Biochemist: The target is ribosome-binding factor A from Granulibacter bethesdensis, and the site is a helix near its C-terminus with neighbouring strands and loops. The binder is an antibody Fv, numbered sequentially along each chain.

Target: MSSRPPSSSGPAGIPKGAPSQRQLRVAEEIRHVLAGVFARQEFRDPELATTTFTINEVRISPDLKHATVFISRLGSSEIEPLLPNLKRVATYLRGEVAKVMRLRYAPELHFQPDSALEYAMHVDSLLRRPEVKRDLDE

Starting design: VH: QVQLVQSGAEVKKPGASVKVSCKASGYTFFNSIINWMRQAPGQGLEWMGWISRFYVKATYADKFQGRVTFTLDTSISTAYMELSRLRSDDTAVYYCARSEYRSINNEYWGQGTLVTVSS VL: DVVMTQSPLSLPVTLGQPASISCRSSQSLLSPYGLTFLHWYLQKPGQSPQLLIYLVSNRASGVPDRFSGSGSGTDFTLKISRVEAEDVGVYYCMQTLQVPFTFGQGTKLEIK

Co-folded model of the target and the binder:
């Protein structure tokens, strides 16, 4: 049995591949909140507490349940060793996002290196719907 | 460590359908892209398509469009590939592969599922 | 469709000697964002393929440094500086610049 309703269309009424204005606003607000949390450096984890991070971009899934956080560290491009540390605090960070944004359910946070952004843009372009000529019709 | 465990070998008659499962373990499932490949006996690898959890979308190679369906059950971290109207030239080992960080590197591969279509 | 052409298709090599495998694409694999989408896989006898090199020259986790990748545009090379017995198998290049993704024919490396 399919985990989705039987339907001949893609996600309900949303243009495939292109983020909605709501997705863009939510993603940027999450980025802003996380940048503030990381700037305070109030983590119990000593590796996180002594590292300066940049939250470069946040991308949110079409269903708004998942957010990918592209992150880098000052003075080094080697963020990968800290990804496990970031994962351990992801639930705490999700709570901070929910609190500041007054969300019933904040998206799950998934941290990735900032260097993965170009790769993600390529994959995104491969999954986009055909050009949006219909919006300009006609 | 991420492991992909596929369902067991299948023998089918022409015209039937087969559904291959691919169960993932690990912490990065939410950003995963699952590619499906196949390899006929003695032949090279052929890409069948992919499914993305993040984009909630599946894309199929034109050759398989209309005969193949990819699905994903996130509650049990399992991807499925169903191929219908089987022919003898669909006999192959079918592979799922998973990528991290929404990449398409295919860092992790299942063990393969032999599907034999005998006429 | 992007056609990927490997040479040689059969590569007998003496243990301890270098090996080189060529992969050519029918069009450039360089993306607008500066990444080149060419990957290498090894399929050892009786096993699933495994990732060796991604994005031309990056070794996957656990891959020995005797493996290296190079190239640009349409011409790519996988090199093994000193072939070991465990390197036996079929090597595939793969492009992921555009759908459908395509593989080279494979190069079977054997110890002579």
């Amino acid at each position: 049995m399919s985990s989705r309703p039987p339907s001949s269309s893609g996600p309900a009424g949303i243009p495939k591949g292109a983020p909605s204005q709501r997705q863009l606003r939510v993603a940027e607000e999450i980025r802003h909140v996380l940048a503030g949390v990381f700037a305070r450096q109030e983590f119990r984890d000593p590796e996180l507490a002594t590292t300066t991070f940049t939250i470069n971009e946040v991308r949110i899934s079409p269903d708004l349940k998942h957010a990918t956080v592209f992150i880098s560290r000052l003075g080094s491009s080697e963020i990968e060793p800290l990804l496990p540390n970031l994962k351990r605090v992801a639930t705490y960070l999700r709570g901070e996002v929910a609190k500041v944004m007054r969300l019933r359910y904040a998206p799950e946070l998934h941290f990735q290196p900032d260097s993965a952004l170009e790769y993600a843009m390529h994959v995104d372009s491969l999954l986009r719907r055909p050009e949006v000529k219909r919006d300009l019709d006609e | 460590q991420v492991q992909l465990v596929q369902s067991g070998a299948e023998v089918k008659k022409p015209g039937a359908s087969v559904k291959v499962s691919c169960k993932a373990s690990g912490y990065t499932f939410f950003n995963s892209i699952i590619n499906w490949m196949r390899q006929a006996p003695g032949q090279g690898l052929e890409w069948m398509g992919w499914i993305s959890r993040f984009y909630v979308k599946a894309t199929y190679a034109d050759k398989f469009q209309g005969r193949v369906t990819f699905t994903l059950d996130t509650s049990i971290s399992t991807a499925y590939m169903e191929l219908s109207r089987l022919r003898s030239d669909d006999t192959a080992v079918y592979y799922c592969a998973r990528s991290e960080y929404r990449s398409i590197n295919n860092e992790y591969w299942g063990q393969g599922t032999l599907v034999t279509v005998s006429s | 469709d992007v056609v990927m052409t490997q040479s040689p298709l059969s590569l007998p090599v003496t243990l301890g000697q270098p090996a080189s495998i060529s992969c050519r694409s029918s069009q450039s694999l360089l993306s607008p964002y500066g990444l080149t989408f060419l990957h290498w896989y090894l399929q050892k006898p009786g096993q699933s393929p495994q990732l060796l090199i991604y994005l031309v020259s990056n070794r996957a986790s656990g891959v020995p440094d005797r493996f290296s990748g190079s190239g640009s545009g349409t011409d790519f090379t996988l090199k093994i500086s000193r072939v070991e017995a465990e390197d036996v198998g079929v090597y595939y290049c793969m492009q992921t610049l555009q759908v459908p993704f395509t593989f080279g024919q494979g190069t079977k490396l054997e110890i002579k």

Structural biologist: Every structure and change in binding here is computed, not measured.

Biochemist: Is a design with heavy-chain N to L at position 31, Y to L at 101 and light-chain F to L at 37 worth pursuing?

Structural biologist: The starting design, our template, has no reliable pose to show contacts. Probably not: predicted binding looks worse, and this pose is also uncertain.

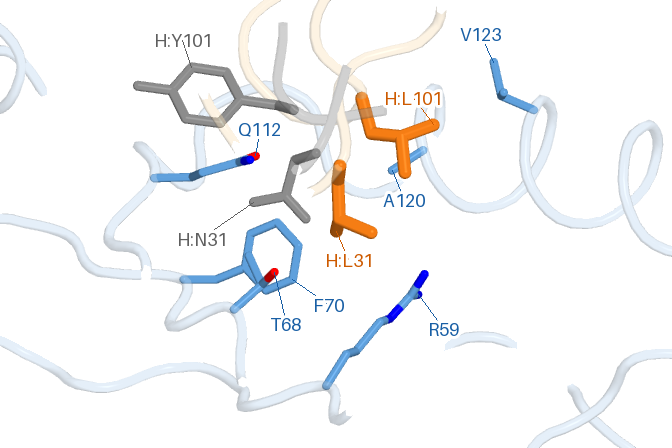
Heavy-chain Y to L at 101 and N to L at 31 near target T68 and F70, with old side chains gray, new ones orange and target residues blue. Here and below, any dashes link polar atoms that lie close in one sampled model; the text counts only contacts that most of the models share.

Biochemist: Tell me whether heavy-chain F to R at position 30, Y to N at 55 and K to M at 57 leave binding better or worse.

Structural biologist: Worse, by prediction. Neither design docks convincingly enough to say why.

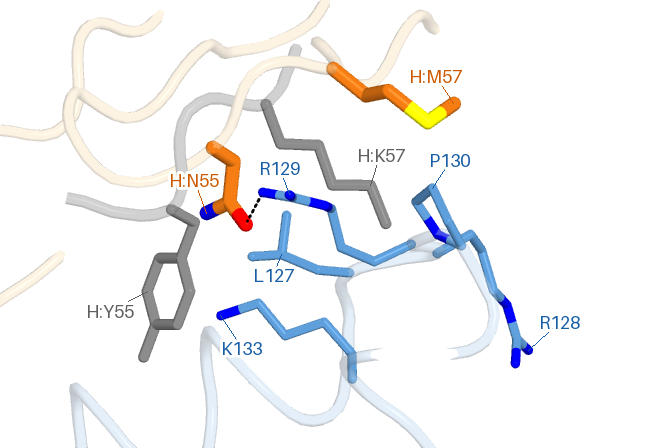
Heavy-chain Y to N at 55 and K to M at 57, with target L127 and R129.

Biochemist: Do heavy-chain R to P at position 53, K to A at 57 and Y to L at 101 make a weaker or stronger partner?

Structural biologist: Probably weaker in the model, again without dependable contacts to interpret.

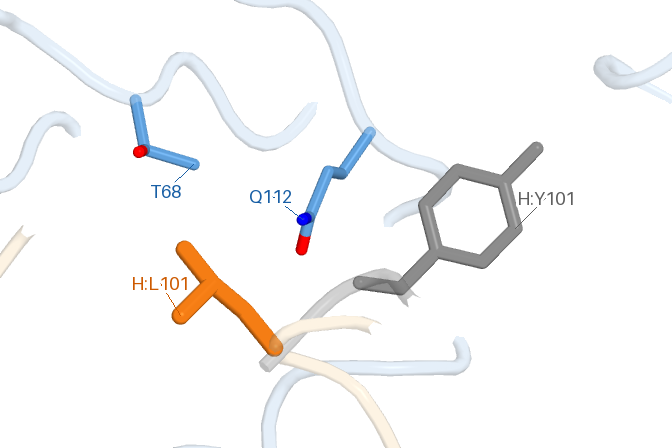
Heavy-chain Y to L at 101, with target T68 and Q112.

Biochemist: How does heavy-chain R to F at position 102, in CDR-H3, affect recognition?

Structural biologist: The arginine's contacts are unknown. Predicted recognition improves, making this the template. Phenylalanine rests against target T68, F70 and A120, a largely nonpolar patch that probably suits a ring better than a charge.

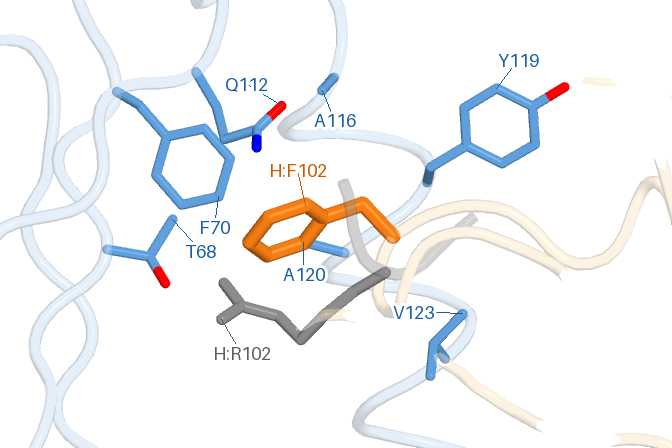
Heavy-chain R to F at 102, with target T68, F70 and A120.

Biochemist: Are heavy-chain S to K at position 99, F to Q at 102 and light-chain F to L at 37 worth pursuing?

Structural biologist: Heavy-chain S99 has no regular partner, F102 covers that patch, and light-chain F37 meets target Y119 and H122. No, predicted binding is far worse. The pose becomes uncertain, perhaps because two contacting rings disappear together.

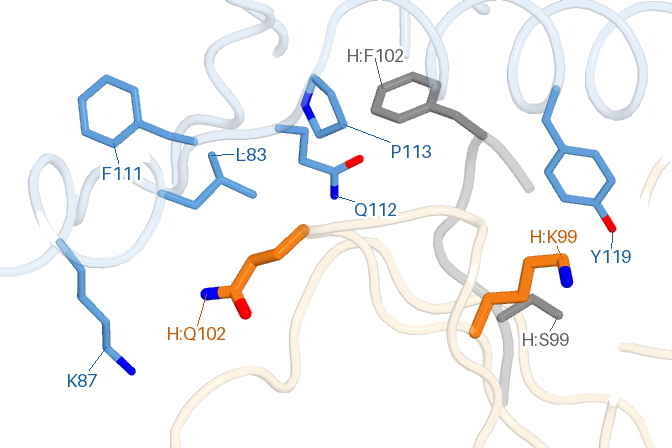
Heavy-chain F to Q at 102 and S to K at 99, with target Q112 and Y119.

Biochemist: Is binding better or worse with heavy-chain R to Y at position 53?

Structural biologist: This CDR-H2 arginine forms a salt bridge with target D63. Predicted binding is worse. Tyrosine hydrogen-bonds to D63, probably a poor substitute for the charge pair in this pose.

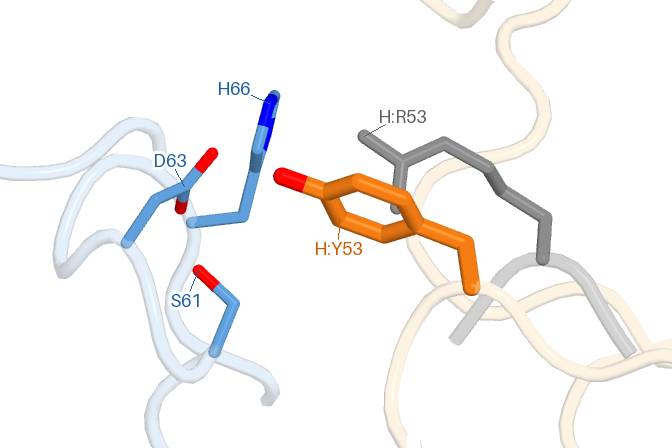
Heavy-chain R to Y at 53, with target D63.

Biochemist: Do heavy-chain F to L at position 102, light-chain N to K at 58 and light-chain L to V at 97 weaken or strengthen binding?

Structural biologist: Heavy-chain F102 holds its patch, light-chain N58 has no lasting contact, and L97 makes a backbone hydrogen bond with target H122. Apparently neither, in the model. The new leucine and valine only graze the target, but heavy-chain N31 gains a hydrogen bond to target H110, possibly compensating.

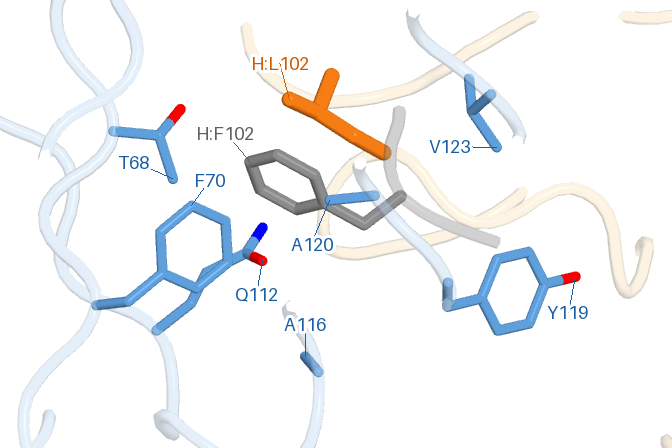
Heavy-chain F to L at 102, with target T68, Q112 and V123.

Biochemist: What happens to recognition with heavy-chain V to G at position 56, plus light-chain Y to R at 33 and L to V at 97?

Structural biologist: Heavy-chain V56 lacks a steady partner, light-chain Y33 lies against target M121 and H122, and L97 has its backbone bond. Predicted recognition improves, and this becomes the template. The pose shifts: arginine meets target E118 and M121, valine keeps the bond, glycine brushes K16 and G17, and heavy-chain R53 loses its salt bridge. Positive charge near E118 may help, but the replacements share the credit.

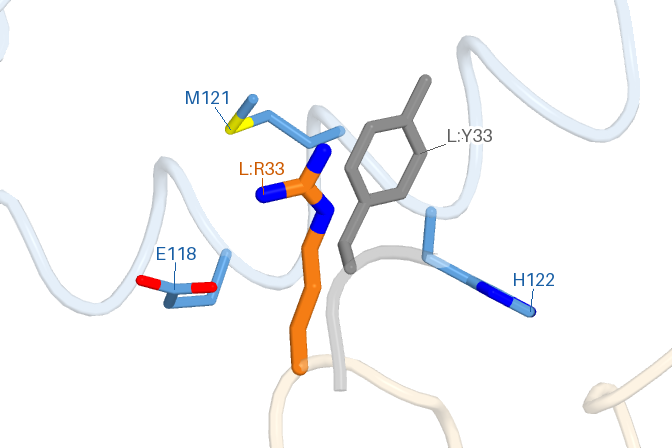
Light-chain Y to R at 33, with target E118 and M121.

Biochemist: Is light-chain R to W at position 33 worth pursuing?

Structural biologist: This CDR-L1 arginine touches target E118 and M121. No, predicted binding is worse. Tryptophan keeps both and adds H122 and S125 in a shifted pose, suggesting charge matters more than bulk here.

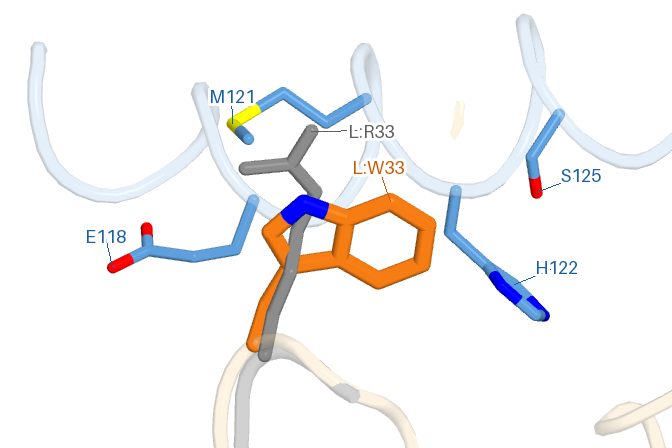
Light-chain R to W at 33, with target E118, M121 and H122.

Biochemist: Tell me how binding compares with heavy-chain R to Y at position 53, N to P at 105 and light-chain V to L at 99.

Structural biologist: The arginine grazes target P62, the valine grazes L126 and R129, and the asparagine has no consistent contact. Predicted binding looks about equal. Tyrosine engages target P62 and D63, proline Y119, and leucine L126. Heavy-chain W50 and I104 lose packing, perhaps cancelling the gains.

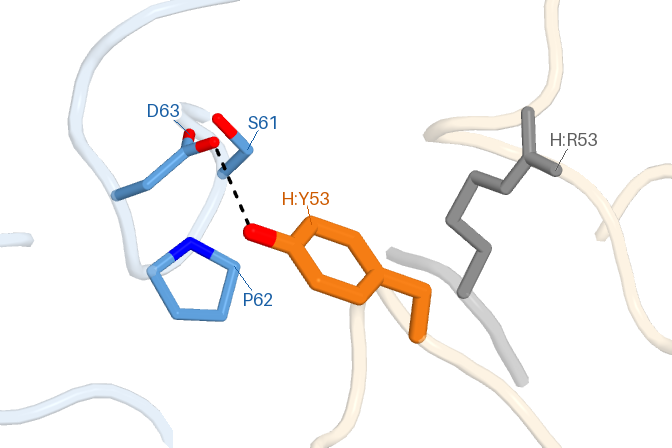
Heavy-chain R to Y at 53, with target P62 and D63.

Biochemist: Does heavy-chain N to D at position 31, with light-chain R to Y at 33 and V to L at 99, make a weaker or stronger partner?

Structural biologist: The asparagine skims target T68, the arginine meets E118 and M121, and the valine skims L126 and R129. Weaker, the prediction suggests. The pose moves, with aspartate brushing target Q112 and leucine against L126. Tyrosine gives up target E118, plausibly part of the cost.

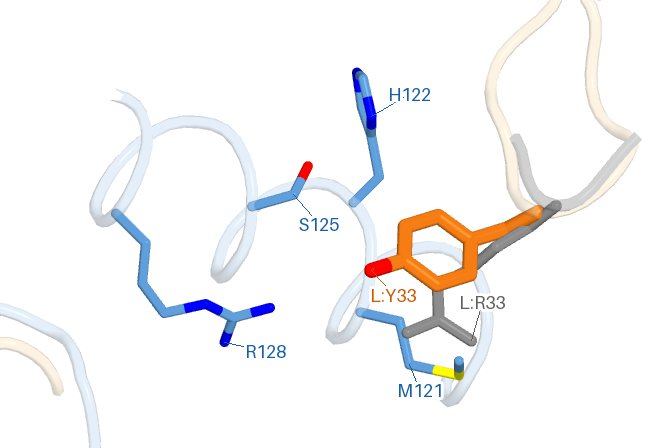
Light-chain R to Y at 33, with target M121, H122 and S125.

Biochemist: Help me understand recognition with heavy-chain S to F at position 52, F to Y at 54 and K to V at 57.

Structural biologist: The serine brushes target L127, the phenylalanine contacts R59 and S61, and the lysine hydrogen-bonds to L127's backbone. Modelled recognition is essentially the same. The new phenylalanine covers target V123 and L127, and tyrosine bonds to the I60 and S61 backbone. Losing lysine's bond may offset this.

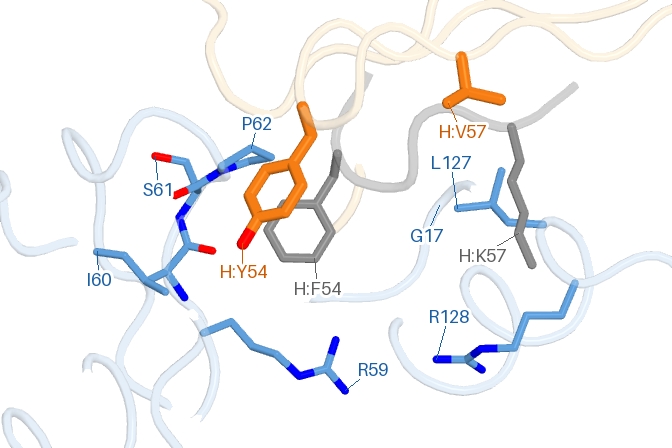
Heavy-chain F to Y at 54 and K to V at 57, with target S61 and L127.

Biochemist: Is light-chain L to N at position 35 worth pursuing?

Structural biologist: The leucine sits against target E118 and Y119. Not for binding, which is predicted to stay about level. Asparagine scarcely reaches either, so that packing may be dispensable.

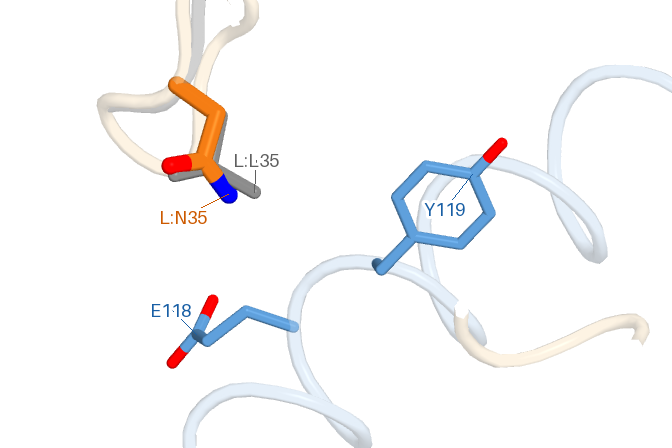
Light-chain L to N at 35, with target E118 and Y119.

Biochemist: Is binding better or worse with heavy-chain T to N at position 28, R to Y at 53 and light-chain V to L at 99?

Structural biologist: The threonine has no stable contact, the arginine grazes target P62, and the valine grazes L126 and R129. Better, by prediction, so this becomes the template. Tyrosine packs against target P62, asparagine stays free, and leucine skims L126. With the salt bridge already gone, tyrosine may now cost less, though the contacts don't single out a cause.

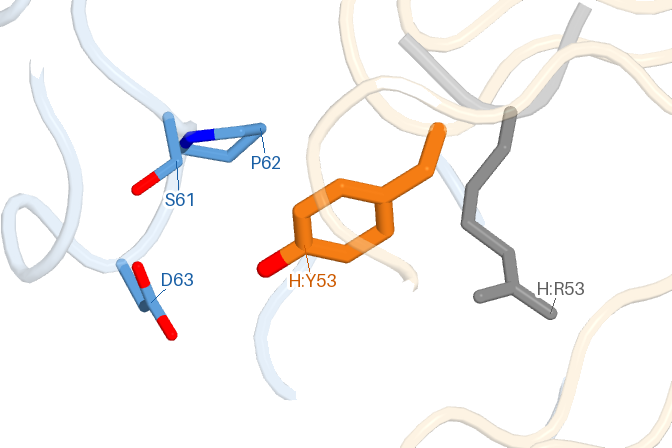
Heavy-chain R to Y at 53, with target S61, P62 and D63.

Biochemist: Do heavy-chain N to H at position 31, I to Y at 51 and light-chain V to I at 97 give a weaker or stronger partner?

Structural biologist: The asparagine hydrogen-bonds to target T68, the isoleucine touches I14, and the valine makes a backbone bond with H122. Weaker, it appears from the model. Both bonds survive, but tyrosine meets target P6 instead. The larger side chains may drive the accompanying pose shift, which breaks heavy-chain Y55's bond to target R59.

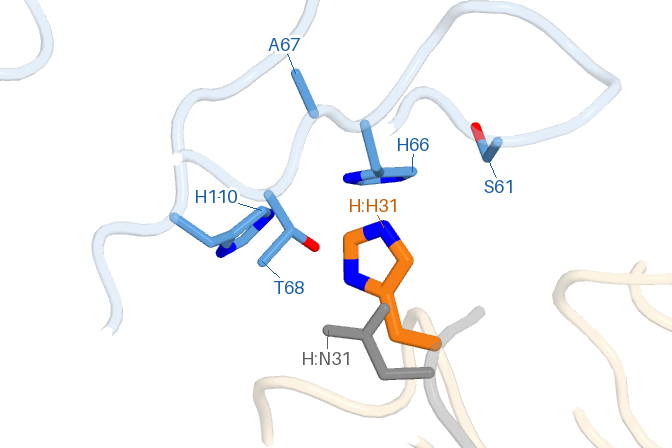
Heavy-chain N to H at 31, with target H66, T68 and H110.

Biochemist: How does recognition respond to heavy-chain A to I at position 58, N to P at 105 and light-chain L to N at 35?

Structural biologist: Only the leucine has steady contacts, with target E118 and Y119. Predicted recognition looks essentially unchanged. Isoleucine reaches target I14 as the pose shifts, perhaps balancing looser light-chain packing.

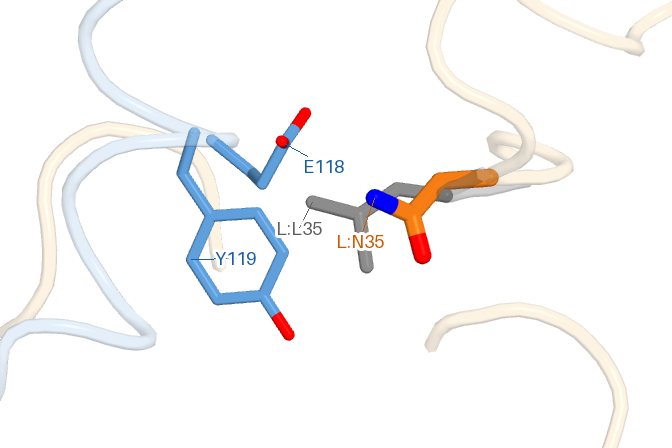
Light-chain L to N at 35, beside target E118 and Y119.

Biochemist: Which design is best overall?

Structural biologist: The one carrying heavy-chain N28, Y53, G56 and F102 with light-chain R33, V97 and L99. Its predicted binding is far better than the starting design's, with moderate confidence in the interface.

Final design: VH: QVQLVQSGAEVKKPGASVKVSCKASGYNFFNSIINWMRQAPGQGLEWMGWISYFYGKATYADKFQGRVTFTLDTSISTAYMELSRLRSDDTAVYYCARSEYFSINNEYWGQGTLVTVSS VL: DVVMTQSPLSLPVTLGQPASISCRSSQSLLSPRGLTFLHWYLQKPGQSPQLLIYLVSNRASGVPDRFSGSGSGTDFTLKISRVEAEDVGVYYCMQTVQLPFTFGQGTKLEIK

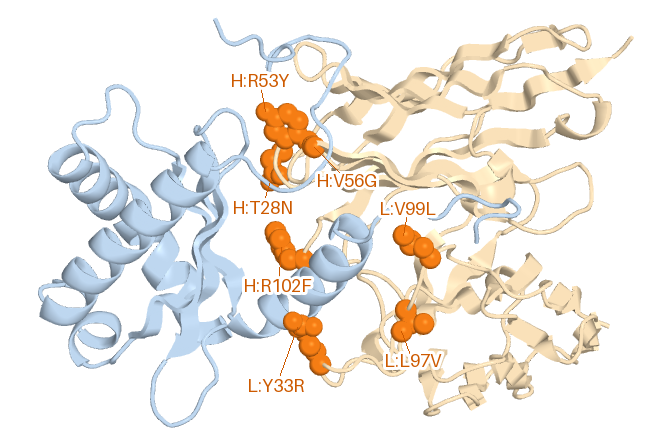
The final complex, with target pale blue, binder pale orange and side chains differing from the start as orange spheres.

Biochemist: What does this target want from a binder?

Structural biologist: The predictions favor a hydrophobic side chain at heavy-chain 102, near target F70, and a positive one at light-chain 33, where arginine ends up salt-bridged to target E118. Aromatics line the helix: light-chain F37 on target Y119 and H122, and heavy-chain W50 and Y55 around target L127, though none is tested alone. Heavy-chain 53 depends on the pose, favoring arginine while it pairs with target D63 and accepting tyrosine against P62 otherwise.

The predictions discourage arginine at heavy-chain 102, aromatics at light-chain 33, and removing several contacting rings together. Extra contacts alone don't ensure better predicted binding, since others are often lost in exchange.